Client: The target is a putative auto-transporter adhesin head GIN domain-containing protein from Bacteroidota, possibly just one domain of it: MQQMKQLILLLGLGLGVFSANAQNEKNLVFDANAEARMVSGFTAVEVSGAIDLFLSQGNEEAAAVSASSAEAIGRIRTEVKNGTLHIYFDGKGWNWKTWGNNKMKAYVTFKNLSRVEASGACNVKSTEAIKVPELKIQLSGASDYTGELQVGLLKLDASGASNVRVSGKADKLEVDASGACSIKAFDLKADYGKLDASGASNIRVTIQKELNAEASGGSNIYYRGEGMIRNISSSGGASVKRKTDE

The starting minibinder is: DDNRKYHFEPVLAPDGKVVIDITPGGWTKKEVKEVLEEMVEYFKENPDKLYNVTIEVNDIKGGEDYFSVSGKIVTGKKLVEKLEKILELLD

Consultant: All the structures and binding effects I describe are computed predictions, not laboratory measurements.

Client: The first variant of the binder is Pro14Glu + Leu50Glu. How does it fare?

Consultant: The starting design cannot be placed reliably on the target, so neither old residue has contacts to describe. The variant comes out ahead in the prediction and becomes the best design so far. Glu14, in a loop, rests against target Asn101 and forms a salt bridge with target Lys103, while Glu50, in the third strand, makes no lasting contact. The charge pairing may help, but neither mutation is tried alone.

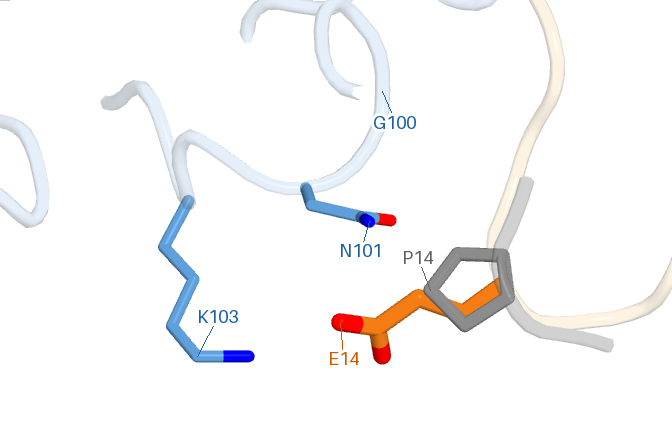
Pro14Glu is shown with the old side chain in gray, the new one in orange, and target Gly100, Asn101 and Lys103 in blue. The close-ups each come from a single predicted structure, whose polar contacts are dashed; only those that persist from model to model count as bonds in the text.

Client: What about adding Phe8Tyr?

Consultant: Phe8, in the binder's first strand, only grazes target Trp99. The predicted effect is negative, so Phe8 stays. With tyrosine, the binder no longer has a reliable placement, which so faint a contact does not explain.

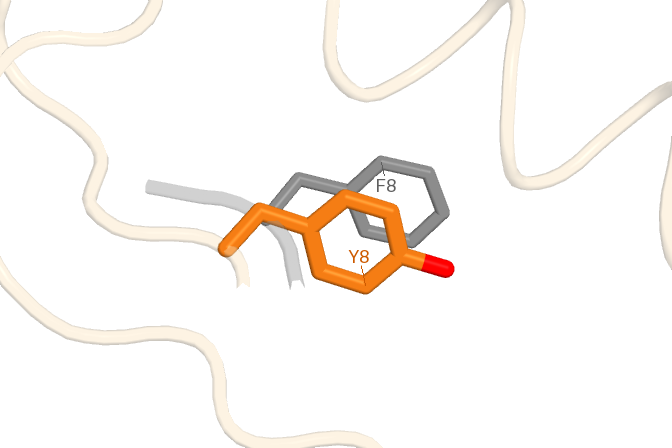
Phe8Tyr is shown, with no target residue near enough to draw.

Client: And Ala13Phe?

Consultant: Ala13, also in the first strand, hardly reaches target Gly100 and Asn101. The mutation is predicted to be advantageous and is carried forward. Phe13 lies against target Gly100 and Ala121. Binder Glu9 now meets target Trp99, binder Val19 meets target Ala121, and binder Leu12 forms a backbone-to-backbone hydrogen bond with target Gly100. The ring probably fills space left by small target residues, settling the whole strand.

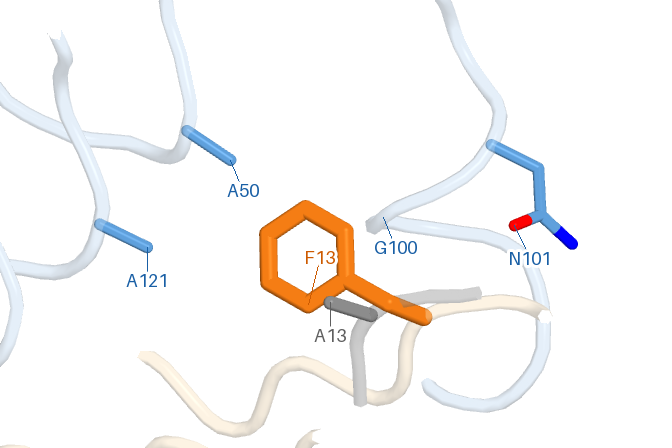
Ala13Phe is shown with target Ala50, Gly100, Asn101 and Ala121.

Client: What happens with Glu9Asn + Ser70Gln?

Consultant: Binder Glu9 touches target Ser48 and Trp99, and hydrogen-bonds to that serine and the backbone of target Gly49. Ser70, in the binder's fourth strand, sits against target Gly160, Gly179 and Ala180. This variant comes out behind in the prediction and is dropped. Asn9 keeps the Gly49 bond but trades Ser48 and Trp99 for target Gly120, and Gln70 loses Gly160. Despite new contacts elsewhere, binder Leu12 loses its backbone bond. The binder may shift, and either mutation could be responsible.

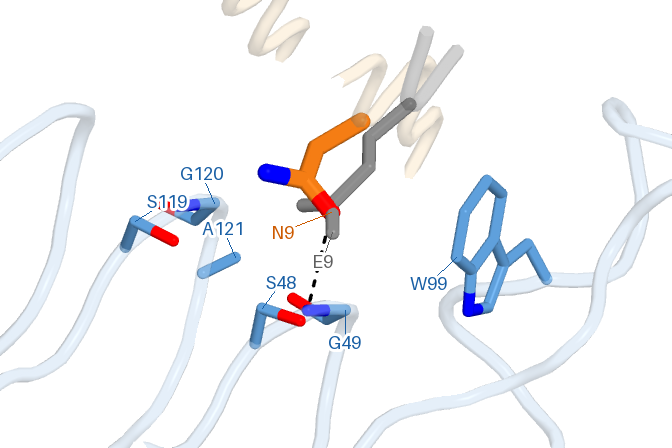
Glu9Asn is shown with nearby target residues, including Ser48, Gly49, Trp99 and Gly120.

Client: How does Pro10Val do?

Consultant: Pro10, in the binder's first strand, nestles against target Trp96 and Trp99. Replacing it is predicted to be severely damaging, so it stays. The valine variant has no dependable docking position. Proline's rigid ring often sits well on aromatic faces, and valine may be unable to copy that fit despite being nonpolar.

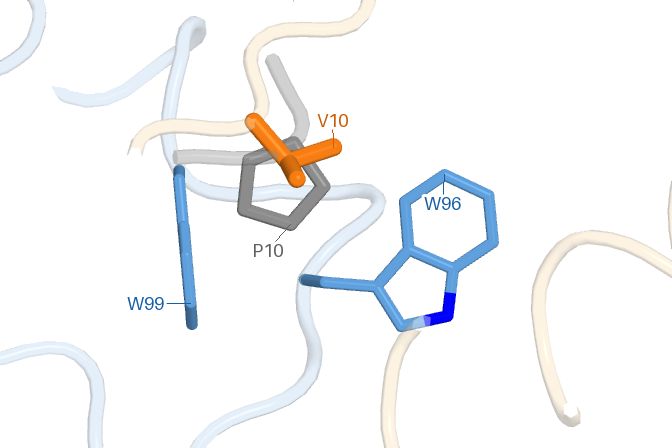
Pro10Val is shown beside target Trp96 and Trp99.

Client: What about Trp27Tyr + Glu56Asn?

Consultant: Trp27, in a binder loop, leans on target Gly91 and Lys92. Glu56, in the third strand, hydrogen-bonds to the target backbone at Gly141 and Gly160. The predicted effect is negative, and neither mutation is kept. Tyr27 still touches Lys92 and bonds to its backbone, but leaves Gly91. Asn56 merely touches Gly141, perhaps being too short for glutamate's bonds. The effects of the mutations cannot be separated.

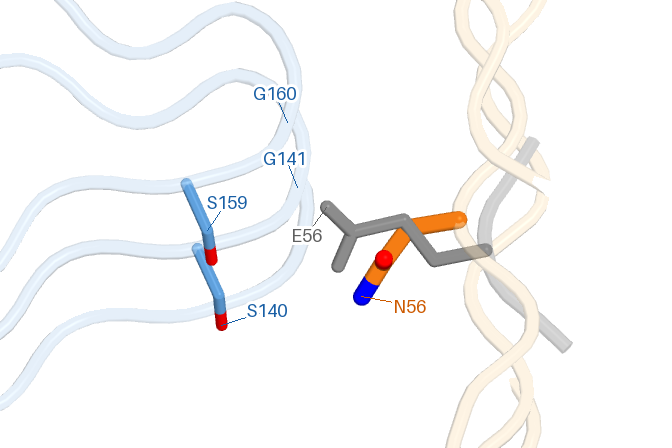
Glu56Asn is shown with target Ser140, Gly141, Ser159 and Gly160.

Client: And Glu14Arg?

Consultant: Binder Glu14 rests against target Asn101 and hydrogen-bonds to it through its own backbone. The variant comes out far behind in the prediction and is discarded. No reliable complex emerges. Target Lys103 paired with this glutamate in an earlier design, so a positive charge may be unwelcome here.

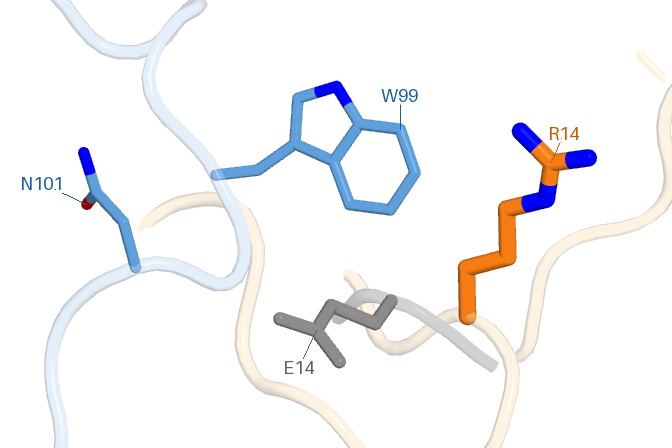
Glu14Arg is shown with target Trp99 and Asn101.

Client: What does Pro10Ser do?

Consultant: It removes the same binder proline from target Trp96 and Trp99. The predicted effect is strongly negative, and Pro10 stays. Again the binder cannot be placed with confidence. Neither a small polar residue nor a branched nonpolar one substitutes, which suggests that proline's shape or backbone restraint matters.

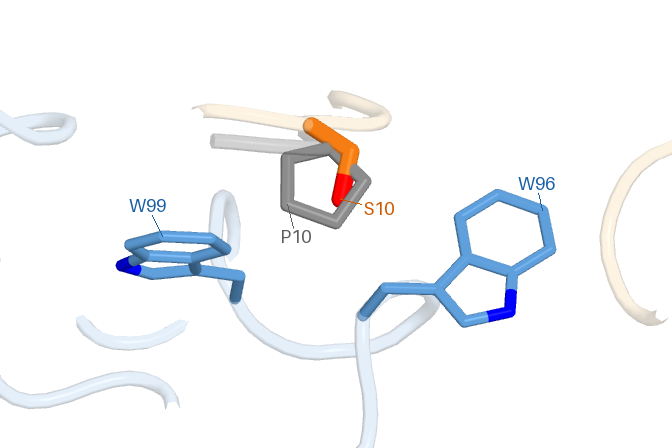
Pro10Ser is shown beside target Trp96 and Trp99.

Client: How about Glu9Val?

Consultant: Binder Glu9 has its hydrogen bonds to target Ser48 and Gly49, and touches target Trp99. Valine is predicted to be tolerated, with no real change, so the best design so far keeps glutamate. Val9 lies against target Gly49 and Gly120. Binder Leu12 and Glu14 lose their backbone bonds, while binder Asp21 bonds to Gly120 and binder Trp27 reaches Trp99. These gains and losses may cancel.

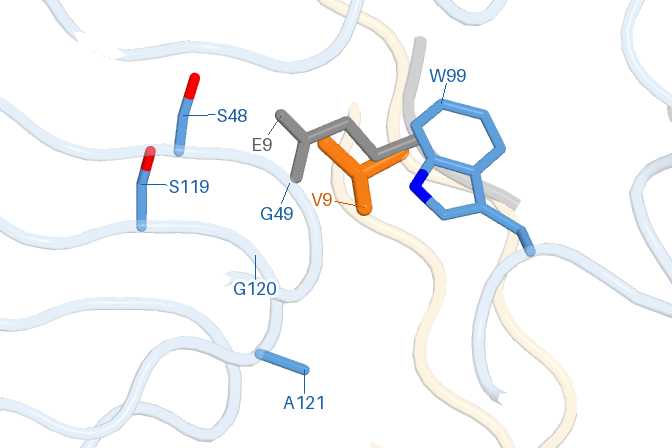
Glu9Val is shown with nearby target residues, including Ser48, Gly49, Trp99 and Gly120.

Client: And Asp21Glu?

Consultant: Asp21, in the binder's second strand, only brushes target Ser119 and Gly120. The variant comes out about level in the prediction and is not adopted. The longer Glu21 reaches target Ser119, Ser140 and Gly141, hydrogen-bonding to Ser140 and to the backbone of Gly120 and Gly141. Those bonds may only repay the cost of stripping water from a charged group.

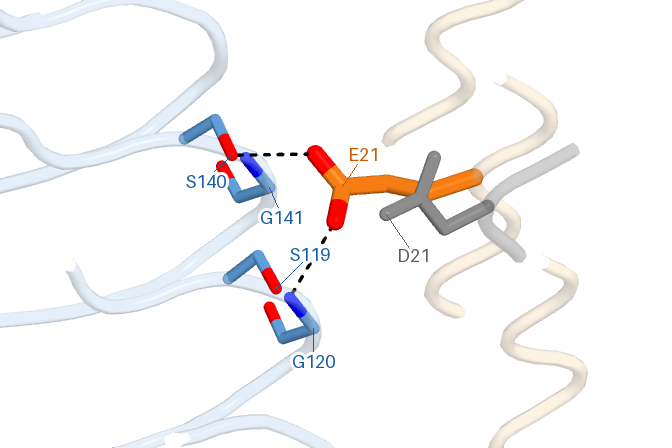
Asp21Glu is shown with target Ser119, Gly120, Ser140 and Gly141.

Client: What comes of Val11Glu + Glu14Tyr?

Consultant: Val11, in the binder's first strand, contacts target Trp99, and binder Glu14 contacts target Asn101. The pair is predicted to be very damaging and is dropped. The binder's position becomes uncertain. Burying a charge at position 11 could be costly, as could losing the acid at 14, but this variant cannot distinguish them.

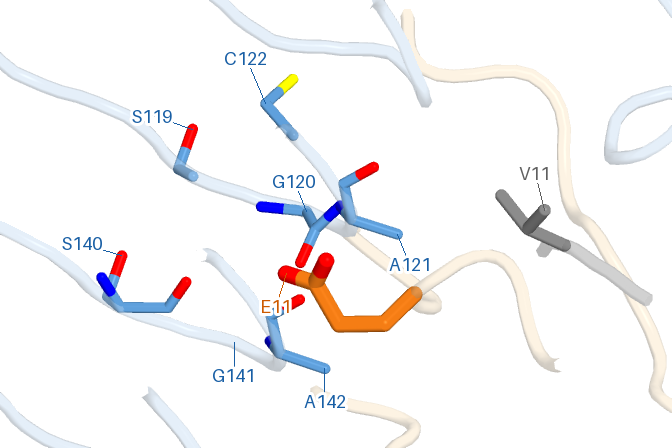
Val11Glu is shown laid onto the earlier design's pose, with target residues including Ser119, Gly120, Ala121 and Gly141.

Client: What does Phe8Tyr do in the best design so far, now that it has Phe13?

Consultant: Binder Phe8 still only skims target Trp99. The variant comes out far behind in the prediction, and phenylalanine stays. Tyr8 makes the same marginal contact, and binder Ser70 gains a bond to the backbone of target Gly160. The contacts do not explain the result; possibly the hydroxyl disturbs the binder's own packing.

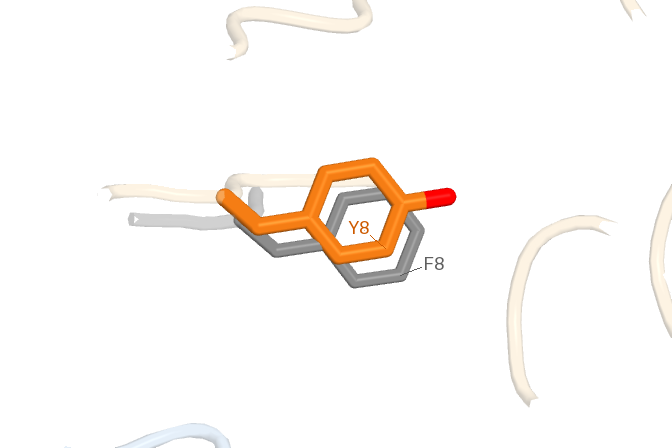
Phe8Tyr is shown, with no target residue within drawing distance.

Client: And Glu9Trp?

Consultant: This replaces the binder glutamate that meets target Ser48, Gly49 and Trp99. The predicted effect is strongly negative, so it is not kept. Trp9 touches those residues and target Gly120, but without the hydrogen bonds. Binder Leu12 and Glu14 lose their backbone bonds, and binder Val19 leaves target Ala121. Valine gave up the same bonds without harm, so tryptophan's bulk is the likelier problem.

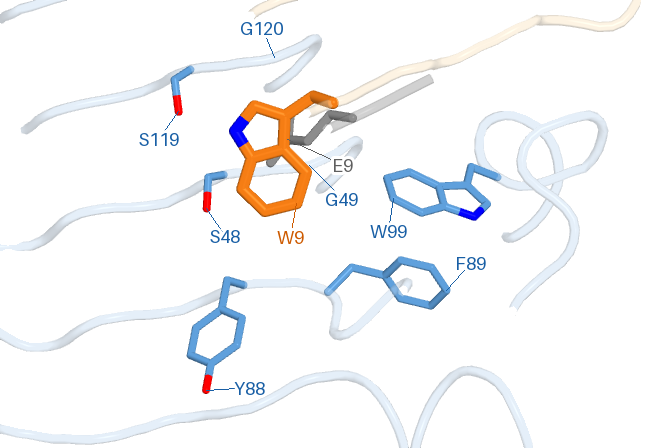
Glu9Trp is shown with nearby target residues, including Ser48, Gly49, Tyr88, Phe89 and Trp99.

Client: How does Asp21Val fare?

Consultant: Binder Asp21 has just its glancing contact with target Ser119 and Gly120. The variant comes out ahead in the prediction and becomes the best design so far. Val21 itself scarcely reaches Gly120, but binder Glu56 now settles against target Ser140 and Gly141, while binder Glu9 loses its bond to target Ser48. Valine suits strands and removes a charge that glutamate retained, either of which could explain the gain.

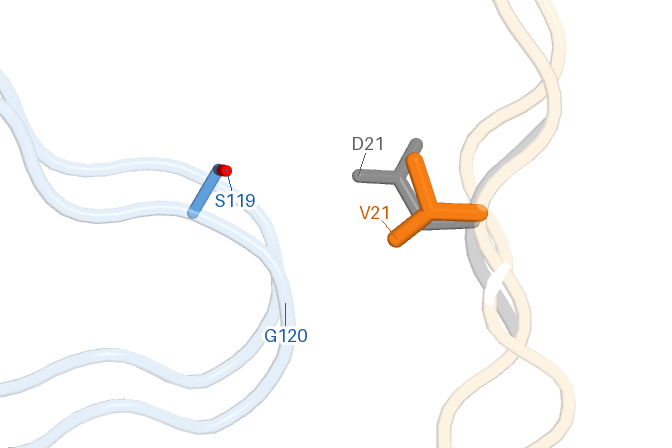
Asp21Val is shown with target Ser119 and Gly120.

Client: What about Phe13Thr + Val35Ile?

Consultant: Binder Phe13 covers target Gly100 and Ala121, and Val35, in the binder's first helix, touches target Trp96. The combination is predicted to be severely damaging and is discarded. Ile35 keeps the Trp96 contact, but Thr13 only grazes target Asn101. Binder Glu9, Pro10 and Val19 lose contact with target Trp99, Trp96 and Ala121, respectively. Given the earlier Ala13Phe result, losing the ring is a plausible cause, though Ile35 may contribute.

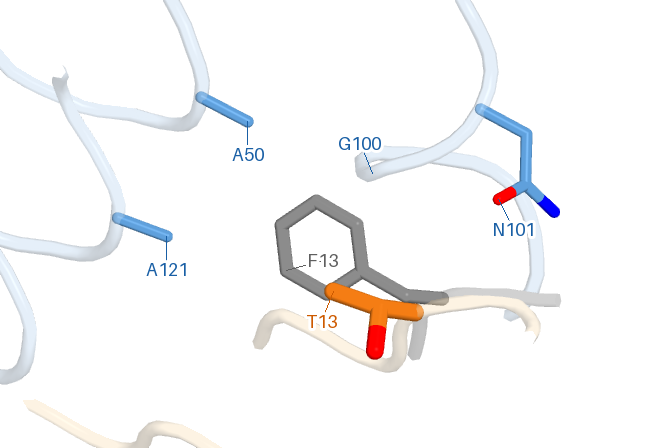
Phe13Thr is shown with target Ala50, Gly100, Asn101 and Ala121.

Client: And Glu38Met?

Consultant: Glu38, in that same binder helix, makes only slight contact with target Trp96. The predicted effect is negative, so glutamate stays. Met38 engages the tryptophan no better, and binder Glu56 no longer lies snugly against target Gly141. Methionine may sacrifice a well-hydrated surface charge without gaining useful packing.

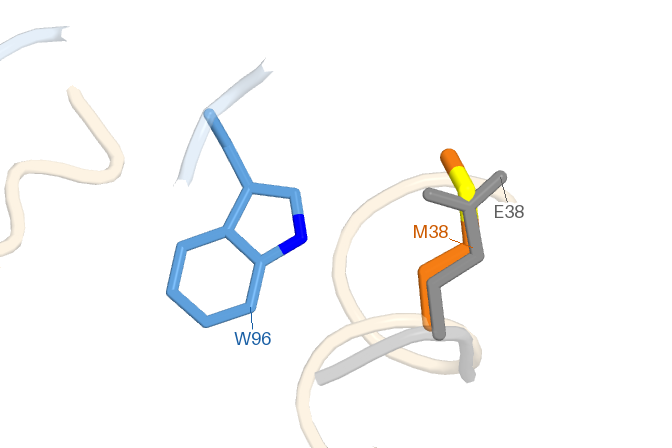
Glu38Met is shown beside target Trp96.

Client: What happens with Glu38Gln + Glu56Phe?

Consultant: Binder Glu38 brushes target Trp96, while binder Glu56 lies against target Ser140 and Gly141 and bonds to the target backbone at Gly141 and Gly160. The variant comes out behind in the prediction and is dropped. Gln38 remains marginal. Phe56 keeps the packing but cannot make those bonds, and binder Ser70 leaves target Gly160 and Gly179. Both replacements of Glu56 lose the bonds, which suggests they matter, although neither is tried alone.

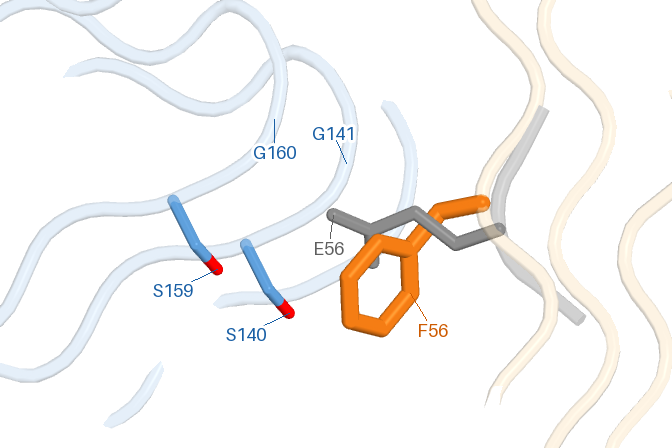
Glu56Phe is shown with target Ser140, Gly141, Ser159 and Gly160.

Client: Which design is best overall?

Consultant: The one carrying Ala13Phe + Pro14Glu + Asp21Val + Leu50Glu. It comes out far ahead of the start in the prediction, with a confidently modelled interface. Its sequence is: DDNRKYHFEPVLFEDGKVVIVITPGGWTKKEVKEVLEEMVEYFKENPDKEYNVTIEVNDIKGGEDYFSVSGKIVTGKKLVEKLEKILELLD

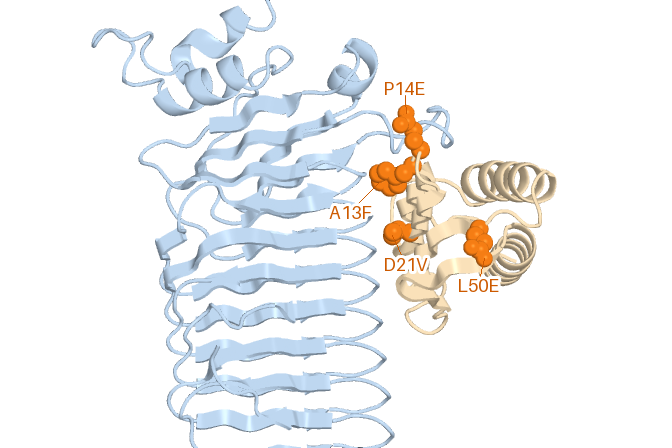
The whole final complex is shown with the target in pale blue, the binder in pale orange, and side chains that differ from the start as orange spheres.

Client: So what does this target want from a binder?

Consultant: The predictions favor a first strand fitted to the target's tryptophans and glycine-rich loops. That means binder Pro10 against target Trp96 and Trp99, nonpolar Val11 beside it, and a large ring at binder position 13 over target Gly100 and Ala121. The backbones of binder Leu12 and Glu14 bond to target Gly100 and Asn101, and an acid is favored over a base at 14.

Around that strand, binder Val35, Met39, Tyr42 and Phe43 give target Trp96 a hydrophobic bed, and binder Trp27 and Glu31 meet target Lys92 through packing and a salt bridge. Compact binder residues Val19, Thr54 and Ser70 lie against the target's glycine loops, whose backbone also bonds to binder Glu56. These roles rest mainly on modelled contacts rather than isolated mutations. Valine is favored over either acid at binder position 21, and position 9 accepts glutamate or valine.

In the binder, the predictions argue against replacing Pro10, shrinking Phe13, or placing tyrosine at 8, tryptophan at 9, arginine at 14 or methionine at 38. With less certainty, they disfavor a charge at 11 and losing the hydrogen bonds at 56. As Asp21Glu shows, extra contacts alone need not improve predicted binding.